# Notebook: a 94-residue minibinder against a RimJ/RimL family N-acetyltransferase

Target, RimJ/RimL family protein N-acetyltransferase from Psychromicrobium (possibly one domain of it): MQPFLRAWQPEDAEALIAAFLASDMASQGGPLDALEAARWIETRRWGASKVIRSLAVDLAGVAVGGVTLSGIETVHNTAWMSYWAAPEARGRGLTTRAVATLADWAFGNLDVFRLELGHRLNNPGSGKVATGAGFVPEGLERQKLRYDDQRFDVVTYSRLRADPAPEVDLLPLKLVGGV

Starting binder: GVEEVEEIGREIIEEIEEDDDLSDREKAIGKAYVRDEVETFEERAEALVEEDPDADLEEFAADFIEFGGENLAVQLGEDFPDLRAVALRVLRRR

Predicted complex (target, then binder):
């Protein structure tokens, strides 16, 4: 079954909760119960918002990951990129292709000049996704985040509209009712 | 009614602008989020009146203030918790 990107659906709630309960991203405030998941999905319906654009990575009918643009703003023409993958979907290049696909869409449709992302230094897999999707490391934010009395460095990245596109095969983008 | 939603939006934007701990970029983001929510309300209010000219806009606005504030907090809280805190501070004062 070929993977693709699609809009979030109410039926994705269970997969979403499971991913955030089991993943290192659970500490980042993702939805942990049915009410939270439903609201998370509703606020991220494709085209419903000018400040968030979010897509599910579909593998065999199941949302196995997600990619999101947030903080979309037109004063400085920037947006933040975030992403996650369920453990069983990792190591297949899917997240890299998903991030590259949404970034390409953003530069073509949102008039965004600069995309940004960051990850904790102890998560090198997230860094491989970033560089594979054409993001360039920019810096290190020393001991920026605190979890359970431990501090973590954050690596920051950007991708500019004029940067060369990465050499990855984009995922098909299947949207109901257009772009 | 409608004016109250728009006034609350302006109050949140003003609080964002006056917050010395927010960067210029964070302020731009926060204002975009608030404007998006207010525009959503305005579009829904216009559609409601088009469908029913006798619609109770005061009740609609009151419901939107309660429900829209929760949506705004959810949208901001994952990536922009400082902005979420500012928005919630204003919403809770009302």
């Amino acid at each position: 079954m070929q993977p693709f990107l699609r809009a979030w659906q109410p039926e994705d709630a269970e997969a979403l909760i499971a991913a955030f309960l089991a993943s290192d991203m659970a500490s980042q405030g993702g939805p942990l119960d049915a009410l939270e998941a439903a609201r998370w999905i509703e606020t991220r319906r494709w085209g419903a918002s000018k400040v968030i654009r979010s897509l599910a990575v579909d593998l065999a009918g199941v949302a196995v990951g997600g990619v999101t643009l947030s903080g979309i703003e037109t004063v400085h023409n920037t947006a933040w990129m975030s992403y996650w993958a369920a453990p069983e979907a990792r190591g297949r290049g899917l997240t890299t292709r998903a991030v590259a696909t949404l970034a390409d869409w953003a530069f073509g449709n949102l008039d965004v000049f600069r995309l940004e992302l960051g990850h904790r230094l102890n998560n090198p897999g997230s860094g491989k996704v970033a560089t594979g999707a054409g993001f360039v490391p920019e810096g290190l934010e020393r001991q920026k985040l605190r979890y359970d009395d431990q501090r973590f460095d954050v690596v920051t990245y950007s991708r500019l509209r004029a940067d060369p596109a990465p050499e990855v095969d984009l995922l098909p983008l299947k949207l109901v009712g257009g772009v | 009614g409608v004016e109250e939603v728009e006034e609350i939006g302006r109050e949140i934007i003003e609080e964002i602008e006056e917050d010395d701990d927010l960067s210029d970029r964070e302020k731009a983001i926060g204002k975009a989020y608030v404007r998006d929510e207010v525009e959503t309300f305005e579009e829904r209010a216009e559609a409601l009146v088009e469908e029913d000219p006798d619609a109770d806009l005061e009740e609609f606005a009151a419901d939107f203030i309660e429900f829209g504030g929760e949506n705004l907090a959810v949208q901001l809280g994952e990536d922009f918790p400082d902005l979420r805190a500012v928005a919630l501070r204003v919403l809770r004062r009302r």

Structures and outcomes alike were computed by a prediction model; no assay measured any of them.

The modelled site on the target combined helix residues (Phe20, Gln28, Arg39, Trp40, Thr43, Arg44), strand residues (including Ile52, Ser70, Trp80, Ser82, Glu116) and loops (Gly29, Ser49, Lys50, Val51, Gly71, Glu73). The binder met it with helix 2, helix 3 and the loop after helix 3. In helix 2, Arg25 paired with target Glu116, Ala28 and Ile29 packed near target Glu73, and Tyr33 and Asp36 reached the Ser49–Ile52 stretch. In helix 3, Glu70 and Asn71 held target Arg39. In the loop, Asp79 and Phe80 met target Ser70.

## 1. A32L, Y33I and E70A

A32L, Y33I and E70A, applied to this binder, yielded a much looser predicted binder of the target, so the parent stayed. In the parent, Tyr33 packed on target Val51, Ile52 and Gly71 and hydrogen-bonded to the Gly71 backbone, while Glu70 formed a salt bridge with target Arg39. Ala32 made only marginal contact. The mutant had no reliable modelled pose, so its new contacts are unknown. Ile33 has no hydroxyl and Ala70 no charge, which probably hurt, but the shares cannot be separated.

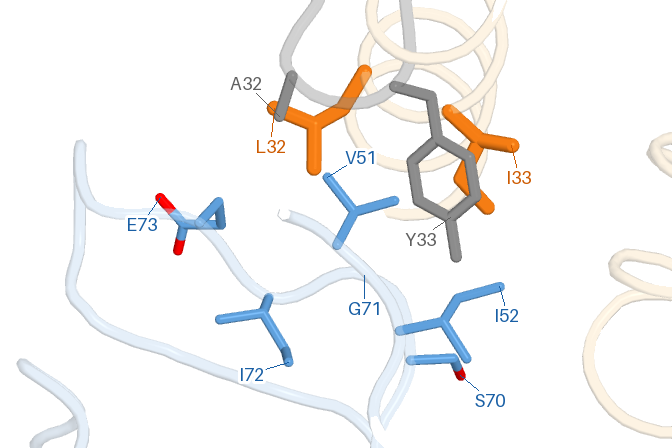
Close-up of A32L and Y33I near target Val51, Ile52, Ser70, Gly71, Ile72 and Glu73; old side chains gray, new ones orange, target residues blue. Throughout, dashed lines are the polar contacts of just the one model drawn; the text goes by what most predictions agree on, which may be fewer bonds.

## 2. D36E, T40K and Q75M

The predicted effect of D36E, T40K and Q75M on binding was positive, and this mutant became the parent. In helix 2, Glu36 kept Asp36's hydrogen bonds to target Ser49 and the Lys50 backbone. Lys40, like Thr40, had no steady contact. In helix 3, Met75 packed on target Thr43 and Ile52, as Gln75 had. Binder Glu39 even lost its salt bridge with target Lys50. The contacts therefore do not explain the gain, though Met75's greater hydrophobicity may have suited its packing role.

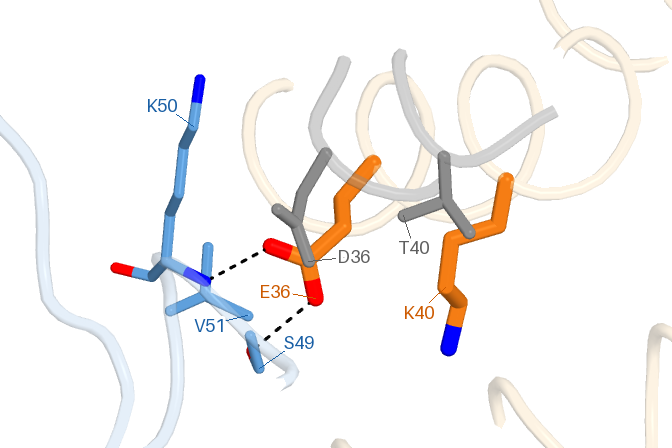
Close-up of D36E and T40K near target Ser49, Lys50 and Val51.

## 3. E36D and N71E

It was E36D with N71E whose consequences were modelled here: predicted binding held about level, and the parent was kept. Asp36 made the same hydrogen bonds as Glu36 and also packed on target Lys50, whose salt bridge with binder Glu39 returned. In helix 3, Asn71 had hydrogen-bonded to target Arg39 and packed on Thr43; Glu71 kept only the packing. Gains near Lys50 may have offset that loss.

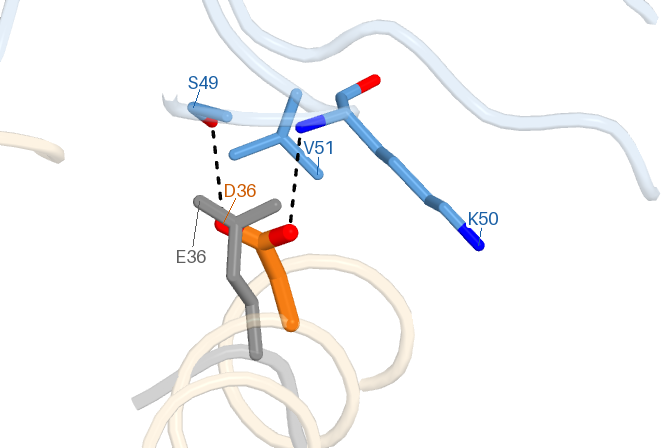
Close-up of E36D near target Ser49, Lys50 and Val51.

## 4. G77A and F80H

The G77A and F80H variant showed better predicted binding and became the parent. Both positions lie in the loop after helix 3. Phe80 had packed on target Ser70 and Gly71; His80 kept that packing and added hydrogen bonds to Ser70 and the Gly71 backbone. Ala77 came marginally near target Gln28 and Gly29, where Gly77 had touched nothing. Neighbouring Glu78 now packed on target Phe20 and Trp40. A likely reason is that histidine's ring can both pack and hydrogen-bond.

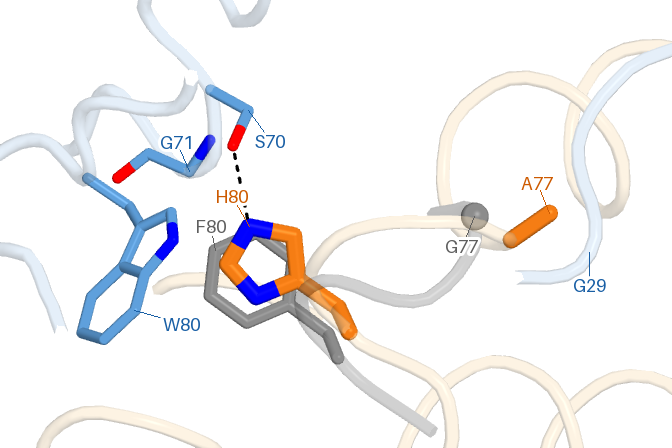
Close-up of G77A and F80H near target Gly29, Ser70, Gly71 and Trp80.

## 5. Y33V, E39D and F67L

Y33V, E39D and F67L, applied to the new parent, yielded a looser predicted binder of the target, and the parent stayed. Tyr33 had packed on target Val51 and Gly71 and hydrogen-bonded to both backbones. Val33 packed on Val51 alone. Residue 39 had no steady contact before or after, and residue 67 only grazed target Arg39 either way. The smaller side chain without a hydroxyl at 33 is the likeliest cause, though nothing isolated it.

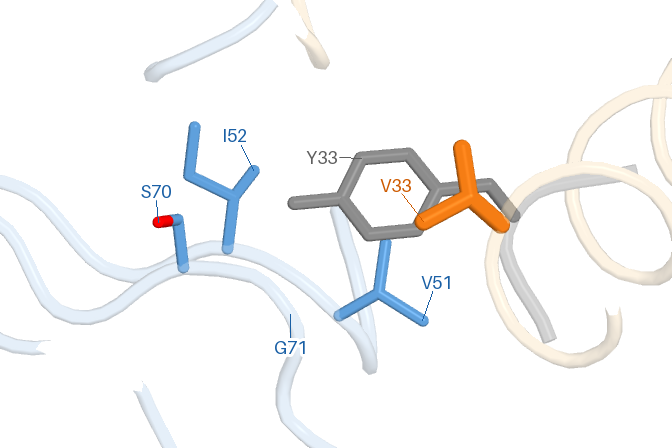
Close-up of Y33V near target Val51, Ile52, Ser70 and Gly71.

## 6. E46R, N71L and A85K

The predicted effect of E46R, N71L and A85K on binding was negative, and the parent stayed. Positions 46 and 85 had no steady target contact in either model. In helix 3, Asn71 had hydrogen-bonded to target Arg39 and packed on Thr43; Leu71 kept only the packing. Binder Glu70 also stopped packing on Arg39, although its salt bridge persisted. Leucine cannot offer Arg39 a polar partner, which may account for part of the loss.

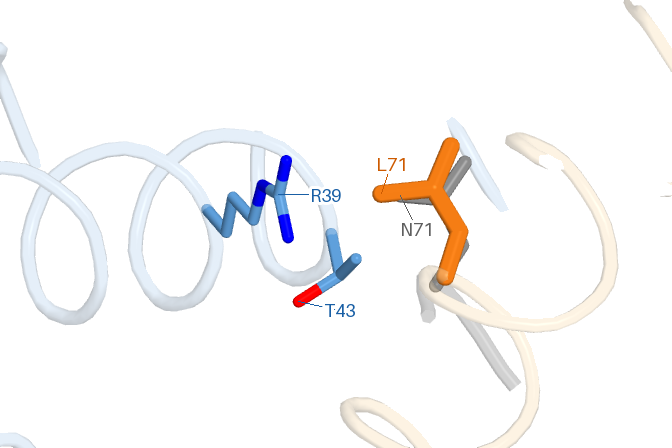
Close-up of N71L near target Arg39 and Thr43.

## 7. E36Q and H80Y

It was E36Q with H80Y whose consequences were modelled here: predicted binding worsened greatly, and the parent stayed. Gln36 kept the hydrogen bonds to target Ser49 and the Lys50 backbone but lost the one to the Val51 backbone. Tyr80 still packed on target Ser70 and Gly71, yet made neither of His80's hydrogen bonds. Glutamine also lacks the negative charge that suits the area around Lys50. Which mutation cost more is unknown.

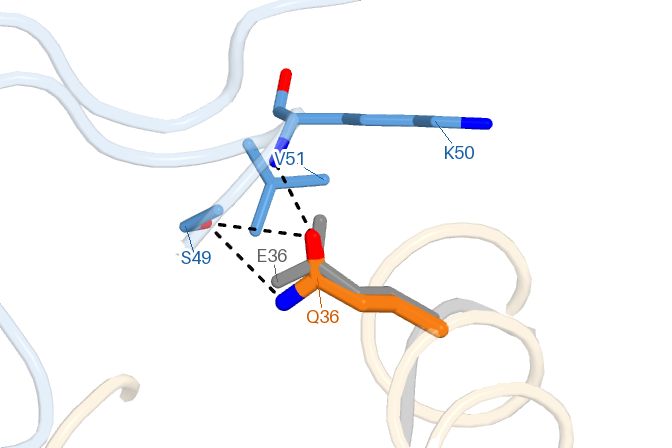
Close-up of E36Q near target Ser49, Lys50 and Val51.

## 8. E37Q, A77G and H80F

The E37Q, A77G and H80F variant showed poorer predicted binding, and the parent stayed. Two of these mutations restored the starting loop residues. Phe80 packed on target Ser70 and Gly71 but lost both of His80's hydrogen bonds, and Gly77 lost Ala77's slight contact with Gln28 and Gly29. Position 37 touched nothing in either model. Phenylalanine's nonpolar ring probably left the polar groups here unsatisfied.

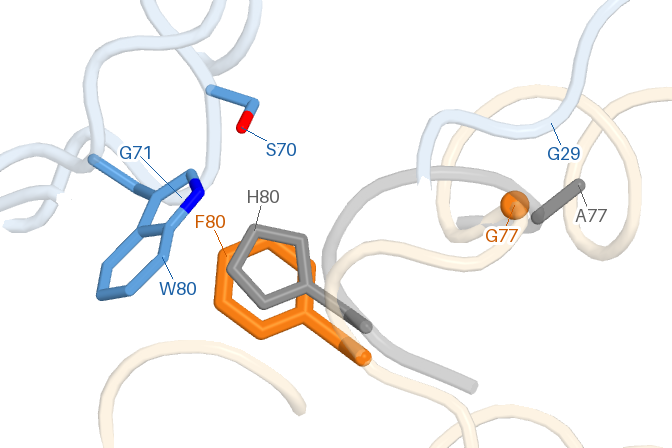
Close-up of A77G and H80F near target Gly29, Ser70, Gly71 and Trp80.

## 9. E36V and E70L

E36V and E70L, applied to the parent, yielded a much looser predicted binder of the target; the parent stayed. Glu36 had hydrogen-bonded to target Ser49 and to the Lys50 and Val51 backbones, whereas Val36 only packed on Val51. Leu70 still packed on target Arg39 but lost Glu70's salt bridge. A new salt bridge from binder Glu26 to target Lys144 did not compensate. Nonpolar side chains cannot replace these charged and polar contacts, the probable reason for the drop.

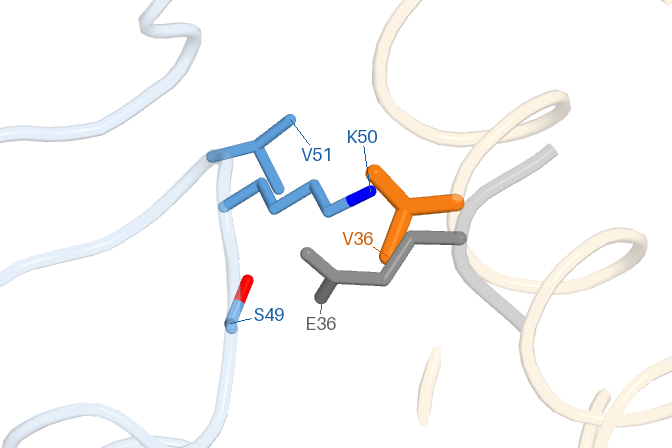
Close-up of E36V near target Ser49, Lys50 and Val51.

## 10. E36S, E70Y and A77L

The predicted effect of E36S, E70Y and A77L on binding was strongly negative, and the parent stayed. No trustworthy pose emerged, so only the parent's contacts can be discussed: Glu36 with target Ser49, Lys50 and Val51, Glu70 with Arg39, and Ala77 slightly with Gln28 and Gly29. Ser36 is short and uncharged, and Tyr70 cannot form the salt bridge. Those losses are plausible causes, with Leu77's added bulk another possibility.

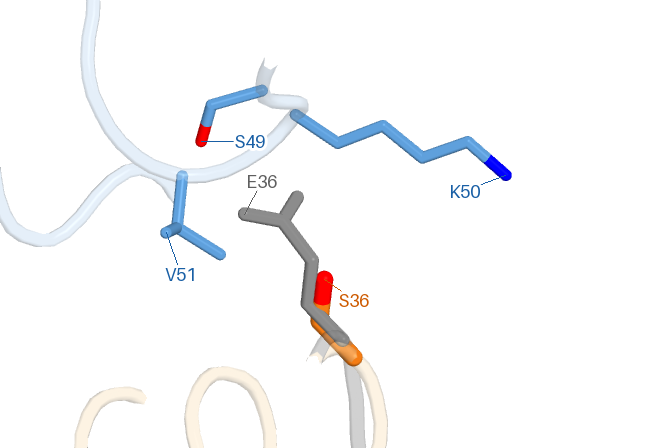
Close-up of E36S, laid onto the earlier design's pose, near target Ser49, Lys50 and Val51.

## 11. R25S and V74F

It was R25S with V74F whose consequences were modelled here: predicted binding worsened, and the parent stayed. In helix 2, Arg25 had packed on target His76 and Thr78 and formed a salt bridge with Glu116, despite lying close to the like-charged Arg114. Ser25 only grazed His76 and Thr78. In helix 3, Phe74 packed on target Glu36 and Arg39 but gave up Val74's packing on Trp40. Loss of Arg25's charge and reach was probably costly, although Phe74 may have contributed.

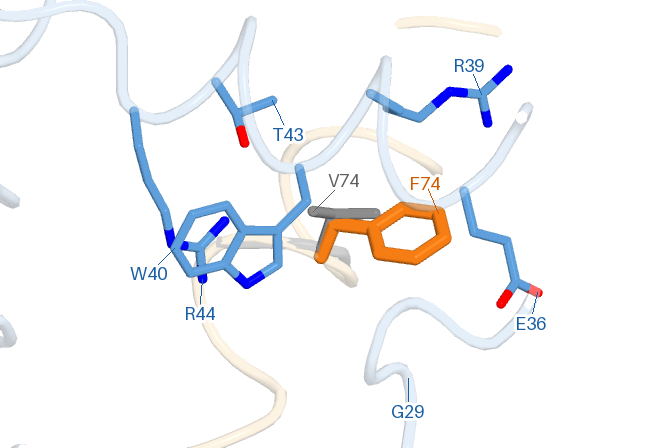
Close-up of V74F near target Gly29, Glu36, Arg39, Trp40, Thr43 and Arg44.

## 12. E70F, E78N and D79E

The E70F, E78N and D79E variant showed far poorer predicted binding, and the parent stayed. Phe70 packed on target Leu35 and Arg39 but lost the Arg39 salt bridge. Glu78 had packed on target Phe20 and Trp40, hydrogen-bonded to Trp40 and paired with Arg44; Asn78 had only a hydrogen bond to the Gln28 backbone. Glu79 kept Asp79's hydrogen bond to target Ser82 but lost the one to Ser70. Losing two salt bridges to arginines likely mattered most.

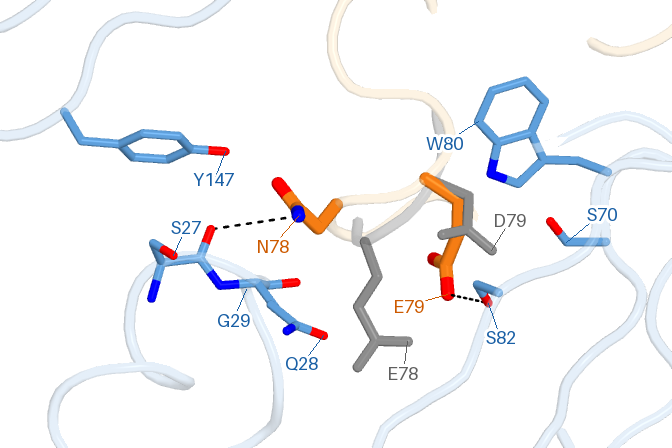
Close-up of E78N and D79E near target Ser27, Gln28, Gly29, Ser70, Trp80, Ser82 and Tyr147.

## 13. A77S, E78G and D79E

A77S, E78G and D79E, applied to the parent, yielded a much looser predicted binder of the target, and the parent stayed. Gly78 only brushed target Gln28, losing all of Glu78's contacts with Phe20, Trp40 and Arg44. Glu79 again kept Ser82 but lost Ser70, and Ser77 made only marginal contact. A regained salt bridge between binder Glu39 and target Lys50 did not offset this. Glycine's missing side chain is a likely cause, but D79E may share it.

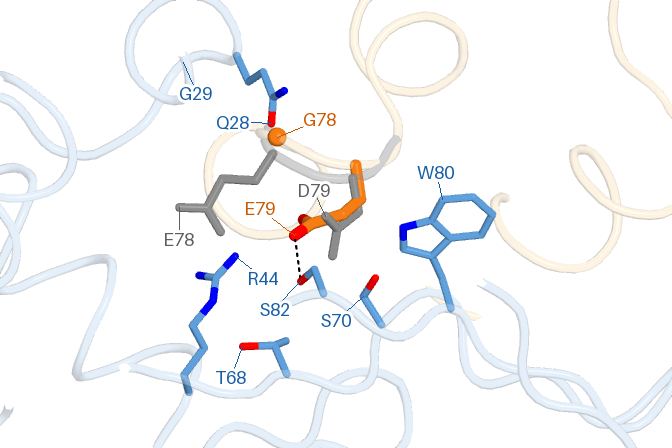
Close-up of E78G and D79E near target Gln28, Gly29, Arg44, Thr68, Ser70, Trp80 and Ser82.

## 14. E37F, A85K and V86A

The predicted effect of E37F, A85K and V86A on binding was positive, and this mutant became the parent. None of the three positions, one in helix 2 and two in helix 4, had steady target contact before or after. Elsewhere in helix 2, binder Glu39 regained its salt bridge with target Lys50, and Lys40 hydrogen-bonded to the Ala48 backbone. Why the mutations should bring this about is not evident from the contacts.

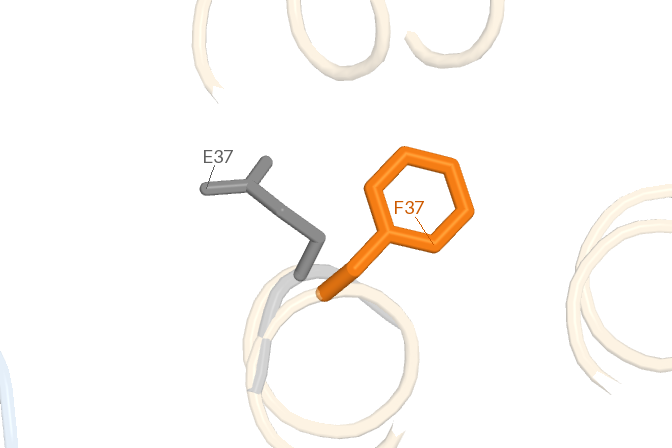
Close-up of E37F, with no target residue close enough to be drawn.

## 15. K40I and M75Q

It was K40I with M75Q whose consequences were modelled here: predicted binding worsened greatly, and the parent stayed. Ile40 lost Lys40's hydrogen bond to the target Ala48 backbone and touched nothing. Gln75 packed on target Ile52 rather than on Thr43, Met75's partner. Binder Tyr33 also lost its hydrogen bond to the Val51 backbone. Isoleucine cannot make Lys40's polar contact, a plausible partial reason for so large a drop.

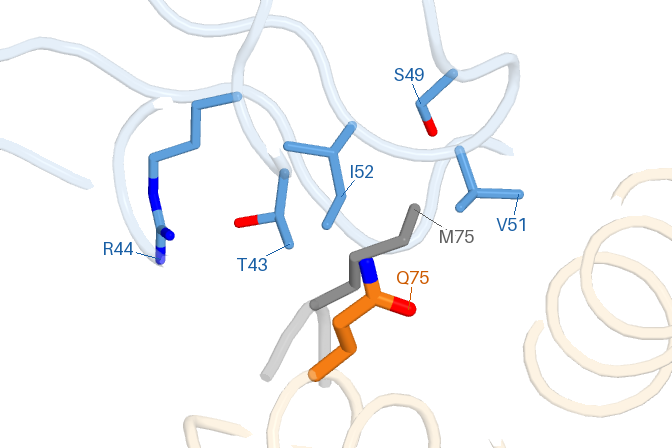
Close-up of M75Q near target Thr43, Arg44, Ser49, Val51 and Ile52.

## 16. Y33F, E36P and F67L

The Y33F, E36P and F67L variant showed far poorer predicted binding, and the parent stayed. With no dependable pose, its new contacts are unknown. Phe33 keeps tyrosine's ring but not the hydroxyl that could hydrogen-bond to the target Val51 and Gly71 backbones. Pro36 removes Glu36's acid and, within helix 2, would be expected to disturb the helix itself. That disruption is a strong candidate cause, though not an isolated one.

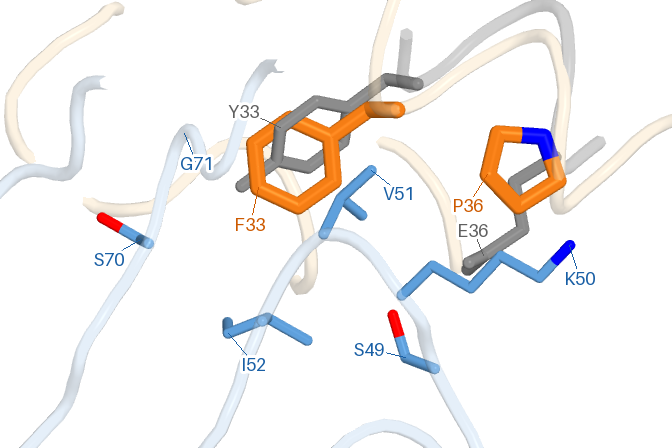
Close-up of Y33F and E36P, laid onto the earlier design's pose, near target Ser49, Lys50, Val51, Ile52, Ser70 and Gly71.

## 17. K40L, V74N and R84H

K40L, V74N and R84H, applied to the parent, yielded a looser predicted binder of the target, and the parent stayed. Leu40 lost Lys40's hydrogen bond to the target Ala48 backbone. Asn74 gained hydrogen bonds to target Thr43 and Arg44 but lost Val74's packing on Trp40. His84 lost Arg84's faint contact with Gln28 and Gly29. The new polar contacts evidently did not make up for the combined losses.

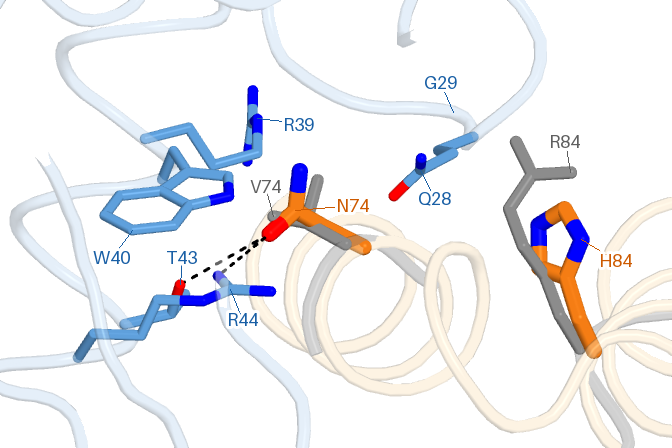
Close-up of V74N and R84H near target Gln28, Gly29, Arg39, Trp40, Thr43 and Arg44.

## The final design

The mutant from trial 14 remained the best, with predicted binding far better than the starting design's. It carried D36E, E37F, T40K, Q75M, G77A, F80H, A85K and V86A.

Final binder: GVEEVEEIGREIIEEIEEDDDLSDREKAIGKAYVREFVEKFEERAEALVEEDPDADLEEFAADFIEFGGENLAVMLAEDHPDLRKAALRVLRRR

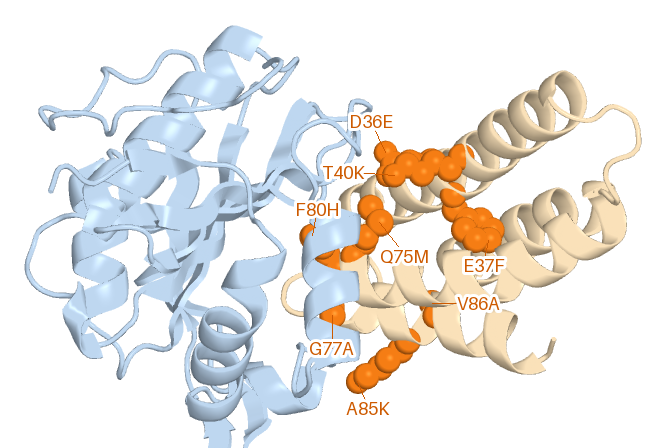
The whole final complex, with the target pale blue, the binder pale orange and the side chains that differ from the start as orange spheres.

## What this target wants from a binder

Every mutant combined mutations, so these lessons are what the predictions favored, not isolated effects.

Around target Ser49–Val51, they favored an acid at 36: Glu and Asp came out level, while Gln, Val, Ser and Pro all appeared in poorer mutants. Tyr33 was best left alone, since Ile, Val and Phe each accompanied losses. Lys40 was favored over Ile or Leu once it reached the Ala48 backbone.

Target Arg39 called for Glu70; Ala, Leu, Tyr and Phe all came with large losses. At 71, Asn and Glu were near equal, but Leu fared worse. Val74 outdid Phe and Asn, and Met75 was preferred to Gln, all within mixed sets.

In the loop, the predictions favored a small Ala77, an acidic Glu78 facing target Arg44, Asp79 rather than the longer Glu, and His80, which both packed and hydrogen-bonded where Phe and Tyr only packed. Arg25 suited target Glu116. The main things to avoid were nonpolar replacements for the charged contacts, and proline within helix 2.